Interviewer: What chemical problem does this site pose for an antibody?

Designer: The target is a bacterial ribonuclease P protein component. The site mixes basic and acidic side chains on loops with small nonpolar patches. A binder has to compensate for the water it strips from those charges while also fitting the nonpolar surface beside them.

Interviewer: The target sequence is: MLAAQNRLSKKTDFDAVLRGRARFTSKALYMKARPNKREVSRIGIMISKKVAKSAVTRNRIRRIIREEIGERIGDTRRECDMVFVGLPGLEKLSATEIRETTAKLIKEARVLC

The starting antibody Fv is: VH: EVQLVQSGAEVKKPGASVKVSCKASGYTSTSDYSYWVRQAPGQGLEWIGEINLKKGKTNFNEKFKSRATLTVDTSTSTAYLELSSLRSEDTAVYYCARGSRFAYWGQGTLVTVSS VL: DIQMTQSPSSLSASVGDRVTITCKASQNIYWYFAWFQQKPGKAPKGLIYSGSLLQSGVPSRFSGSGSGTDFTLTISSLQPEDFATYYCQQSYSYPLTFGQGTKVEIK

This is the structural model for those sequences.
Amino acid sequence: MLAAQNRLSKKTDFDAVLRGRARFTSKALYMKARPNKREVSRIGIMISKKVAKSAVTRNRIRRIIREEIGERIGDTRRECDMVFVGLPGLEKLSATEIRETTAKLIKEARVLC
Amino acid sequence: EVQLVQSGAEVKKPGASVKVSCKASGYTSTSDYSYWVRQAPGQGLEWIGEINLKKGKTNFNEKFKSRATLTVDTSTSTAYLELSSLRSEDTAVYYCARGSRFAYWGQGTLVTVSS
Amino acid sequence: DIQMTQSPSSLSASVGDRVTITCKASQNIYWYFAWFQQKPGKAPKGLIYSGSLLQSGVPSRFSGSGSGTDFTLTISSLQPEDFATYYCQQSYSYPLTFGQGTKVEIK
């Protein structure tokens, strides 16, 4: 499970990451990242009602993404803030596909090695 | 206070091998990597490679891949670079570094290769 | 390999001068960029990481800017302890590569 120190929580921090130019997209998921001054990476996950109306479904997707990131977060040498944003169609992916897409975004951005 | 202490200077003949040690002490670091960089006399910095301290995965500059070995002894907090088939152009100061931002550097180890 | 090209190769300056050093990457490296300072006989010391962020303990007269391919190190008011060689580095793609260095000397 992803530790509290690795969770992005403030709206201003989300906004700062989302203003960045670096965007990585795979299937119905994209990620933006920005360097931070901390000694740890932090993750935000945005799954709106436009992606899935059910809170149960949205929370399932968030949990899958957090678990995949949690497996890798201790290996970071490139501390940054990251925001993952769901797009319509994400709710139709299997748990395996969501994990694979998440891992692909991390690898392409080279944020967690 | 984090300190990286490297082994002492070495003089080698062409064809020999050298093994440089880098012992970390005073660490509270969350860094997963040990880096190796060299500098020939009067020249710039050249990245040799890196090793992940927890997983042992290495990445090398291709120039050195066939001759360089990186290892870690976690019980002594010591990283090692071994370079084989030495040539005179391998004469350099060899540095270790740690931290995701190359925050901590060893004092350097001079390796001289001469016949 | 990503080539890192510094300009100038050397410069002479006086205490109090504003000094600017540039570094150009041969391809987009986003923010995976750092500046190092090295004095004779010493190990390199990190100054700037992620393009513009100051390493701990580095004086505020040092600043970094840029992203993508063009990066700049600025020393706003040169001090006696700042006479050194400066190196840029990319960490976006293997192998990690350094610029050739910029020597800052006393005028």

How should we read the comparisons?

Designer: All structures and outcomes here are computed, and none has been confirmed by experiment. Numbering runs sequentially along each chain, with no antibody scheme. Antibody residues are called heavy-chain or light-chain, and the rest belong to the target.

Interviewer: The first variant combines heavy-chain S100->Q and light-chain W31->M. What do the original residues do?

Designer: The serine rests against target R77 and hydrogen bonds to E79, while the tryptophan covers A22, A33 and P35. Predicted affinity falls sharply, and no reliable bound arrangement emerges. Methionine may be a poor substitute for a broad ring on that nonpolar patch, but either change could be responsible.

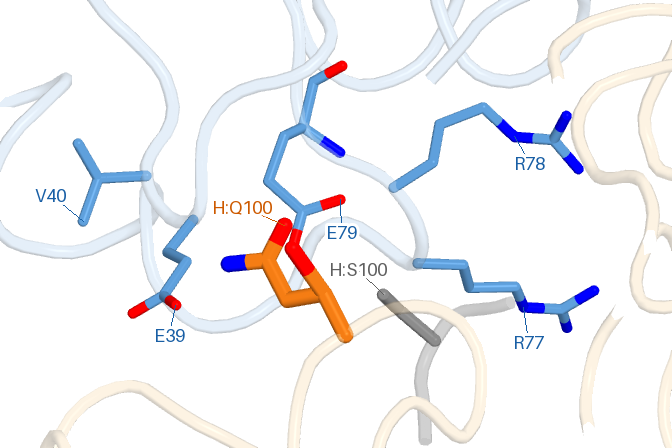
Heavy-chain S100->Q is shown near target R77, R78 and E79, with the old side chain gray, the new one orange and target residues blue. Each close-up shows one of several predicted models, with close polar atoms joined by dashes; only those that persist from model to model count as bonds in the text.

Interviewer: What about heavy-chain D32->S and R101->N with light-chain S93->G?

Designer: The aspartate has no consistent partner and the serine only grazes R110, but the arginine bonds to the R38 backbone and forms a salt bridge with E79. The calculation strongly disfavors this variant relative to the start. Its placement is uncertain, so losing the arginine is only the likeliest explanation.

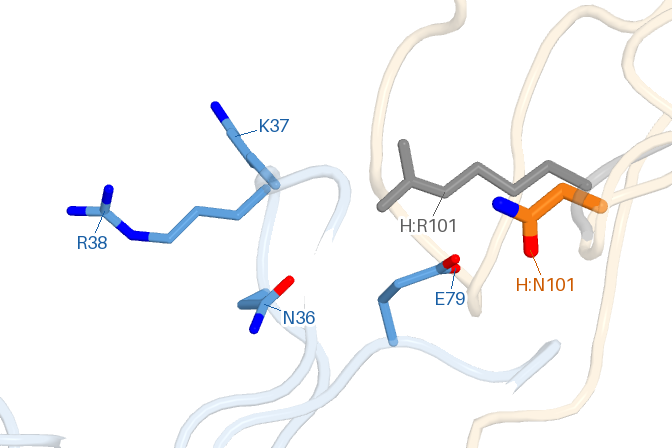
Heavy-chain R101->N is overlaid on the earlier design's pose, near target K37, R38 and E79.

Interviewer: And light-chain S50->D alone?

Designer: That serine sits against P35. The change is predicted to be very damaging, leaving no trustworthy model of the complex. A carboxylate beside a proline ring probably loses water without gaining a good partner. The starting design stays.

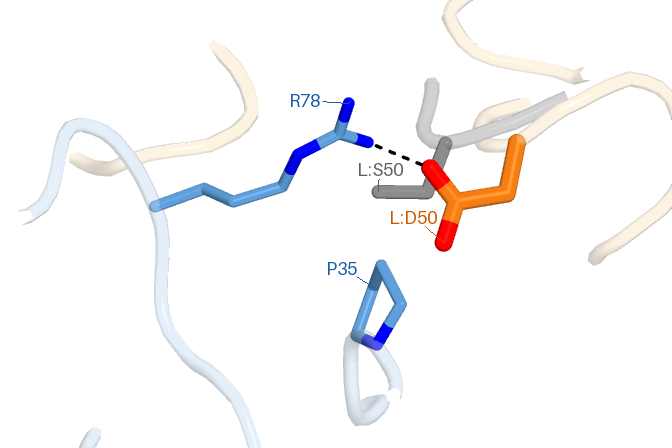
Light-chain S50->D appears with target P35 and R78.

Interviewer: What happens with light-chain Y32->V?

Designer: The tyrosine lies along R78 and hydrogen bonds to the A109 backbone. Predicted affinity rises, making this the best design so far. Valine keeps the R78 contact and reaches L112, which light-chain Y30 and W31 now touch too. The smaller side chain may let that leucine settle into a nonpolar cluster, outweighing the lost hydrogen bond and some lost heavy-chain packing on D75 and R77.

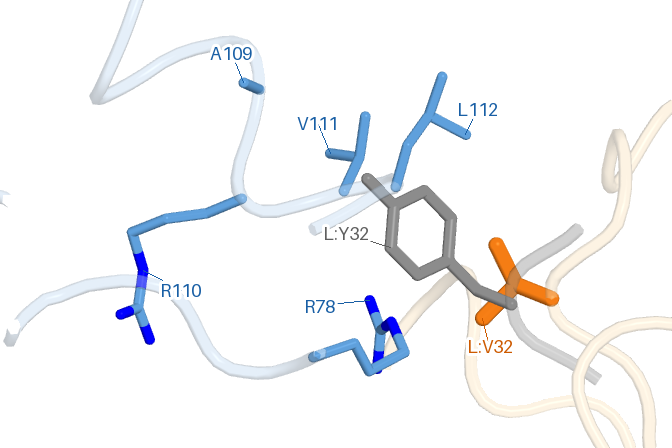
Light-chain Y32->V is drawn beside target R78, A109 and L112.

Interviewer: On that background, what do heavy-chain N52->Y and S100->K with light-chain L53->F do?

Designer: Beforehand, the asparagine has no stable contact, the serine bonds to E79, and the leucine leans on K37. The modelled interaction gets stronger, and all three changes carry forward.

The tyrosine packs against D75 and hydrogen bonds to it, and heavy-chain K54 gains a salt bridge there. The new lysine pairs with E79, lies along R77 and bonds to the T76 backbone. Phenylalanine spreads across P35, N36 and K37. Greater reach and complementary charge plausibly help, though no single change can take the credit.

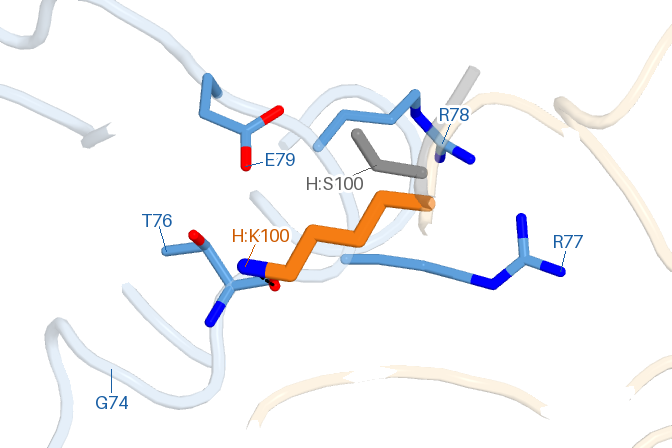
Heavy-chain S100->K is shown among target T76, R77 and E79.

Interviewer: How about heavy-chain Y33->I and K55->N with light-chain F53->L?

Designer: The tyrosine contacts R77, the lysine pairs with D75, and the phenylalanine covers P35 through K37. Together the changes are predicted to weaken binding greatly. Isoleucine still meets R77, but asparagine loses the salt bridge and leucine reaches only K37. Heavy-chain Y52 also shifts its hydrogen bond from D75 to R77. A looser hold on both D75 and the P35 stretch may explain the drop.

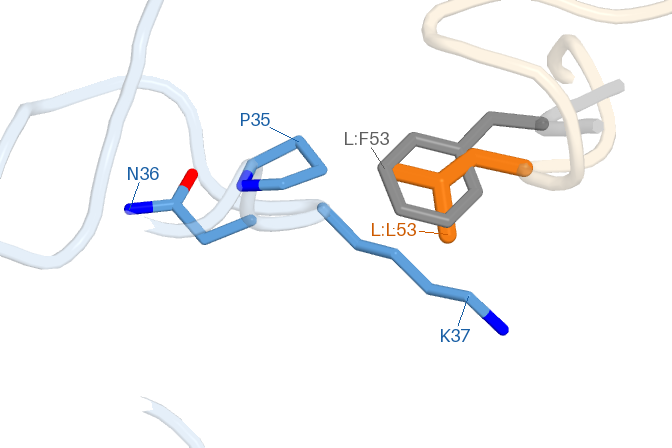
Light-chain F53->L appears beside target P35, N36 and K37.

Interviewer: What follows from light-chain V32->Y and Y94->T?

Designer: The valine touches R78 and L112, while the tyrosine by now only brushes R77. Predicted affinity is about level, so neither change is kept. The restored tyrosine bonds to the A109 and R110 backbone, and threonine stays marginal. Light-chain Y30 and W31 lose L112 while heavy-chain rings pick up C113, so gains and losses may cancel.

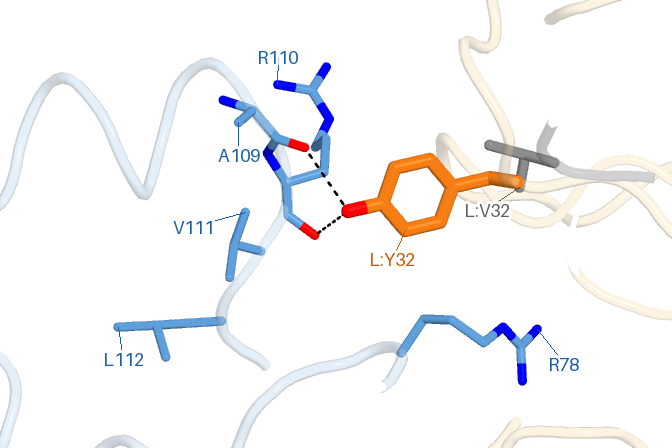
Light-chain V32->Y is drawn with target R78, A109, R110 and L112.

Interviewer: And heavy-chain K54->N with light-chain Y92->M?

Designer: The lysine forms a salt bridge with D75, and the tyrosine rests on V111 and L112. The pair is predicted to be tolerated, without displacing the best design so far. Methionine covers the same nonpolar residues, while asparagine hardly reaches D75. That bridge may be dispensable because heavy-chain K55 and Y52 still engage the aspartate.

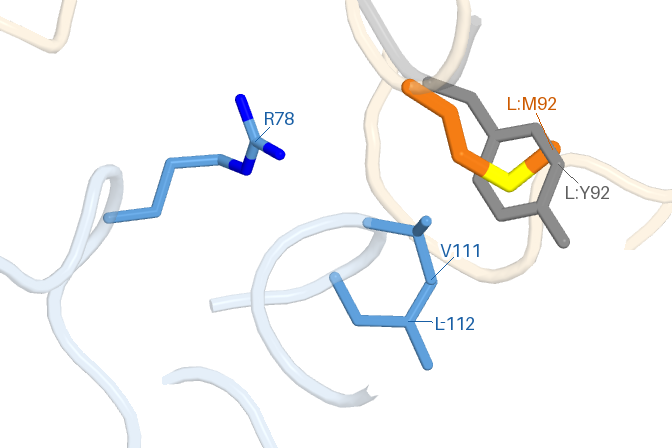
Light-chain Y92->M is shown near target V111 and L112.

Interviewer: What does heavy-chain R101->K do?

Designer: The arginine still engages the R38 backbone and E79. The modelled interaction is essentially unchanged, and arginine stays. Lysine loses both contacts and merely skims E39, so the contacts do not explain the result. Retaining the positive charge may be enough.

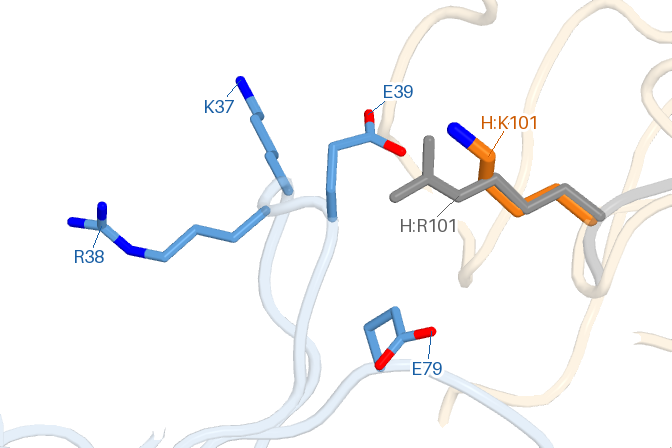
Heavy-chain R101->K appears among target R38, E39 and E79.

Interviewer: What about heavy-chain F102->W with light-chain Y94->F?

Designer: The heavy-chain phenylalanine has no lasting target contact, and the tyrosine only brushes R77. This variant is favored by the calculation and becomes the best design so far. Light-chain F94 now packs against R77, while the tryptophan remains off the target. Heavy-chain K100 and R101 gain backbone bonds to G74 and K37 respectively, although the latter gives up E79 and light-chain S91 loses a backbone bond to R77. Dropping the hydroxyl may improve the ring's fit, or tryptophan may reposition the loop from within.

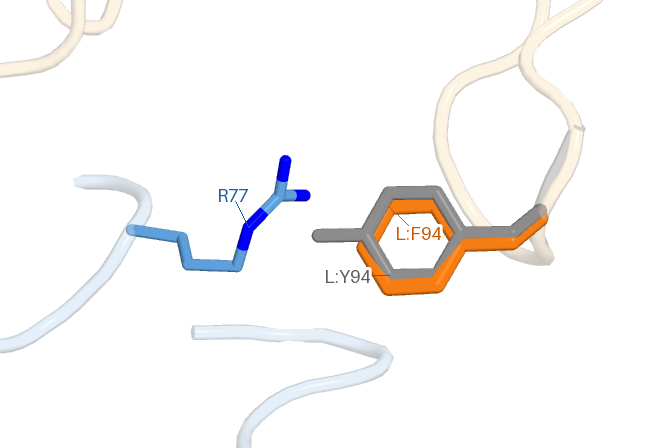
Light-chain Y94->F is drawn beside target R77.

Interviewer: How do light-chain F53->M and S91->F fare?

Designer: The phenylalanine spans P35 through K37, and the serine holds R78 through both its backbone and its hydroxyl. Predicted affinity falls steeply. Methionine touches the same stretch, while the new phenylalanine keeps the backbone bond but replaces the hydroxyl's bond with packing. I suspect a bulky ring suits R78 poorly here, though the two changes are not separated.

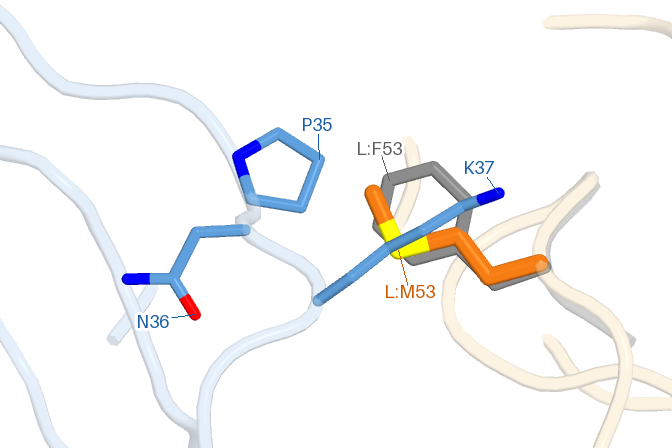
Light-chain F53->M is shown with target P35, N36 and K37.

Interviewer: And light-chain Y30->L by itself?

Designer: The tyrosine bridges A22 and L112. The modelled interaction gets weaker. Leucine retains only L112, and neighboring light-chain W31 loses A33. The ring's length probably lets it span the patch and support the tryptophan.

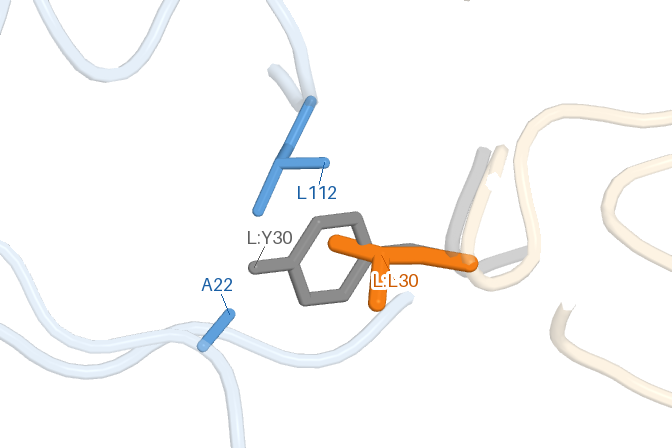
Light-chain Y30->L appears with target A22 and L112.

Interviewer: What comes of heavy-chain R101->W with light-chain S50->Q?

Designer: The arginine now bonds to the K37 and R38 backbone and pairs with E39, while the serine sits against P35. The combination is predicted to be severely damaging. Tryptophan makes only glancing contact with E79, and heavy-chain K100 loses its hold on G74, T76 and R77. Glutamine keeps P35 and adds a bond to the N36 backbone. Lost charge or added bulk at either position may displace the heavy-chain loop.

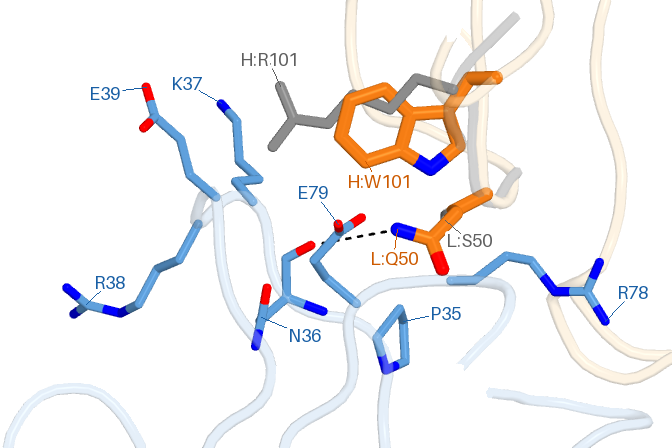
Heavy-chain R101->W and light-chain S50->Q are drawn near target P35, N36, R38, E39 and E79.

Interviewer: What about heavy-chain S31->P?

Designer: That serine is just within reach of G74. Predicted affinity holds steady, and the change is not adopted. Proline is equally peripheral, which suggests that little depends on this hydroxyl.

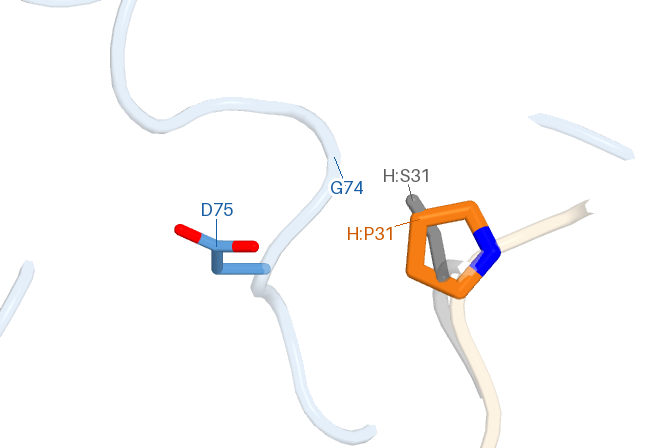
Heavy-chain S31->P is shown near target G74 and D75.

Interviewer: How does heavy-chain Y52->K with light-chain Y49->E compare?

Designer: The heavy-chain tyrosine packs against D75 and hydrogen bonds to it. The light-chain one, in the framework, grazes N36 and K37. This variant is heavily disfavored by the calculation. Lysine only skims G74 instead of pairing with D75, glutamate finds no steady partner, and heavy-chain K54 loses its salt bridge. Backbone bonds to G74 and K37 disappear too. Apparently, placing opposite charges nearby cannot replace the shape these rings provide.

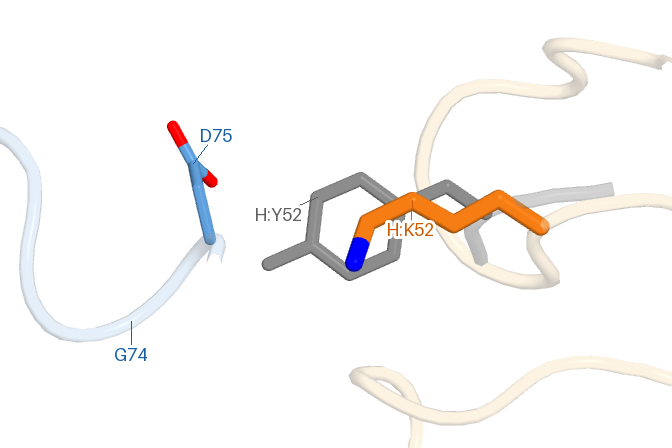
Heavy-chain Y52->K appears beside target G74 and D75.

Interviewer: And light-chain S50->D, F53->T and Y92->D together?

Designer: The serine meets P35, the phenylalanine covers P35 through K37, and the tyrosine lies on V111 and L112. The modelled interaction gets far weaker, with no dependable docking arrangement. Carboxylates facing nonpolar surface are a likely cause. Light-chain S50->D is already very damaging alone in the starting design's prediction, so this says little about the other two.

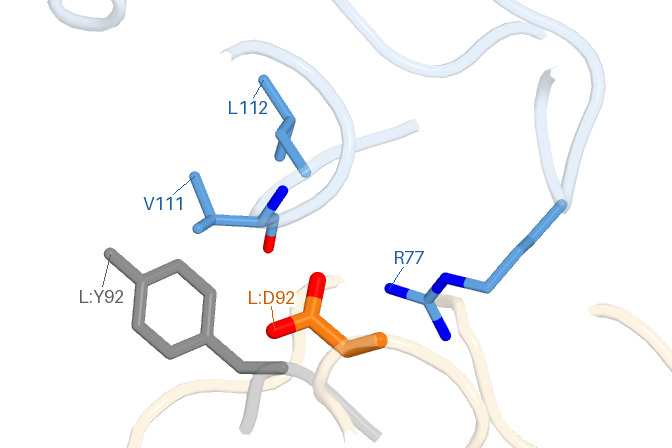
Light-chain Y92->D is drawn with target R77, V111 and L112.

Interviewer: What happens with light-chain V32->F and Y49->W?

Designer: The valine contacts R78 and L112, and the tyrosine lightly touches N36 and K37. The pair is predicted to weaken binding. Tryptophan sits more fully against N36 and K37, but phenylalanine keeps only R78, and heavy-chain K100 loses its G74 bond. As with tyrosine, a ring at light-chain position 32 misses L112, which may contribute.

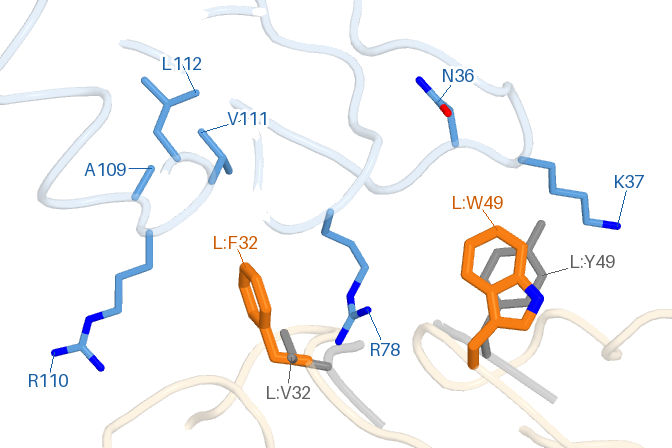
Light-chain V32->F and Y49->W are shown with target N36, K37, R78 and L112.

Interviewer: And heavy-chain S31->N?

Designer: The serine scarcely reaches G74, and the change is predicted to be neutral. Asparagine packs against G74, and heavy-chain K100 adds a hydrogen bond to T76. Such gains near the rim may merely replace interactions with water. Serine stays.

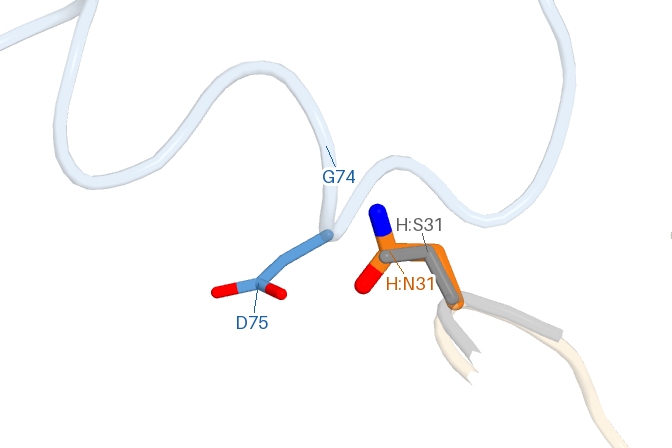
Heavy-chain S31->N appears near target G74 and D75.

Interviewer: Which design is best overall?

Designer: It carries heavy-chain N52->Y, S100->K and F102->W with light-chain Y32->V, L53->F and Y94->F. Its predicted affinity is far above that of the start, and its interface is modelled with confidence.

Its sequence is: VH: EVQLVQSGAEVKKPGASVKVSCKASGYTSTSDYSYWVRQAPGQGLEWIGEIYLKKGKTNFNEKFKSRATLTVDTSTSTAYLELSSLRSEDTAVYYCARGKRWAYWGQGTLVTVSS VL: DIQMTQSPSSLSASVGDRVTITCKASQNIYWVFAWFQQKPGKAPKGLIYSGSFLQSGVPSRFSGSGSGTDFTLTISSLQPEDFATYYCQQSYSFPLTFGQGTKVEIK

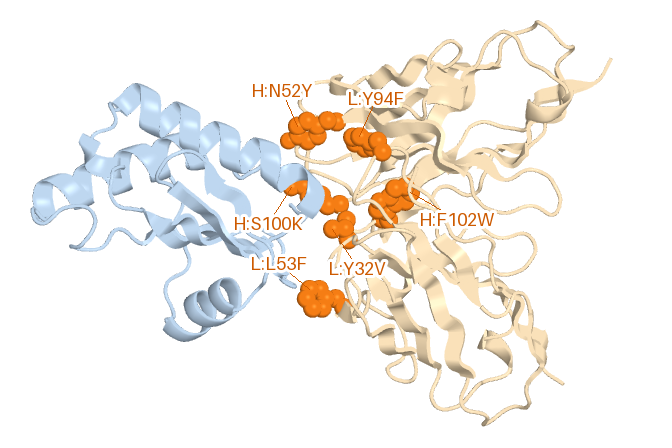
The whole final complex shows the target in pale blue and the binder in pale orange, with side chains that differ from the start as orange spheres.

Interviewer: So what does this target want from a binder?

Designer: The predictions favor a well-shaped polar grip on the target loop from G74 to E79. Heavy-chain Y52 and K55 hold D75, and heavy-chain K100 reaches the loop's backbone. Target R77 takes a salt bridge from heavy-chain E50 and aromatic packing from heavy-chain Y33 and light-chain F94, while R78 hydrogen bonds to the small light-chain S91. Heavy-chain position 101, near E39, accepts arginine or lysine.

On the nonpolar side, they favor rings at light-chain positions 30, 31 and 53 to cover A22, A33 and P35, with a compact valine at light-chain 32 beside L112. Light-chain 92 appears to accept tyrosine or methionine, and heavy-chain 31 and 54 also allow some variation.

The calculation argues most directly against aspartate at light-chain 50 and leucine at light-chain 30. From combined changes, and so less certainly, it also disfavors bulk at light-chain 91, an uncharged residue at heavy-chain 101, and exchanging interface rings for charged side chains.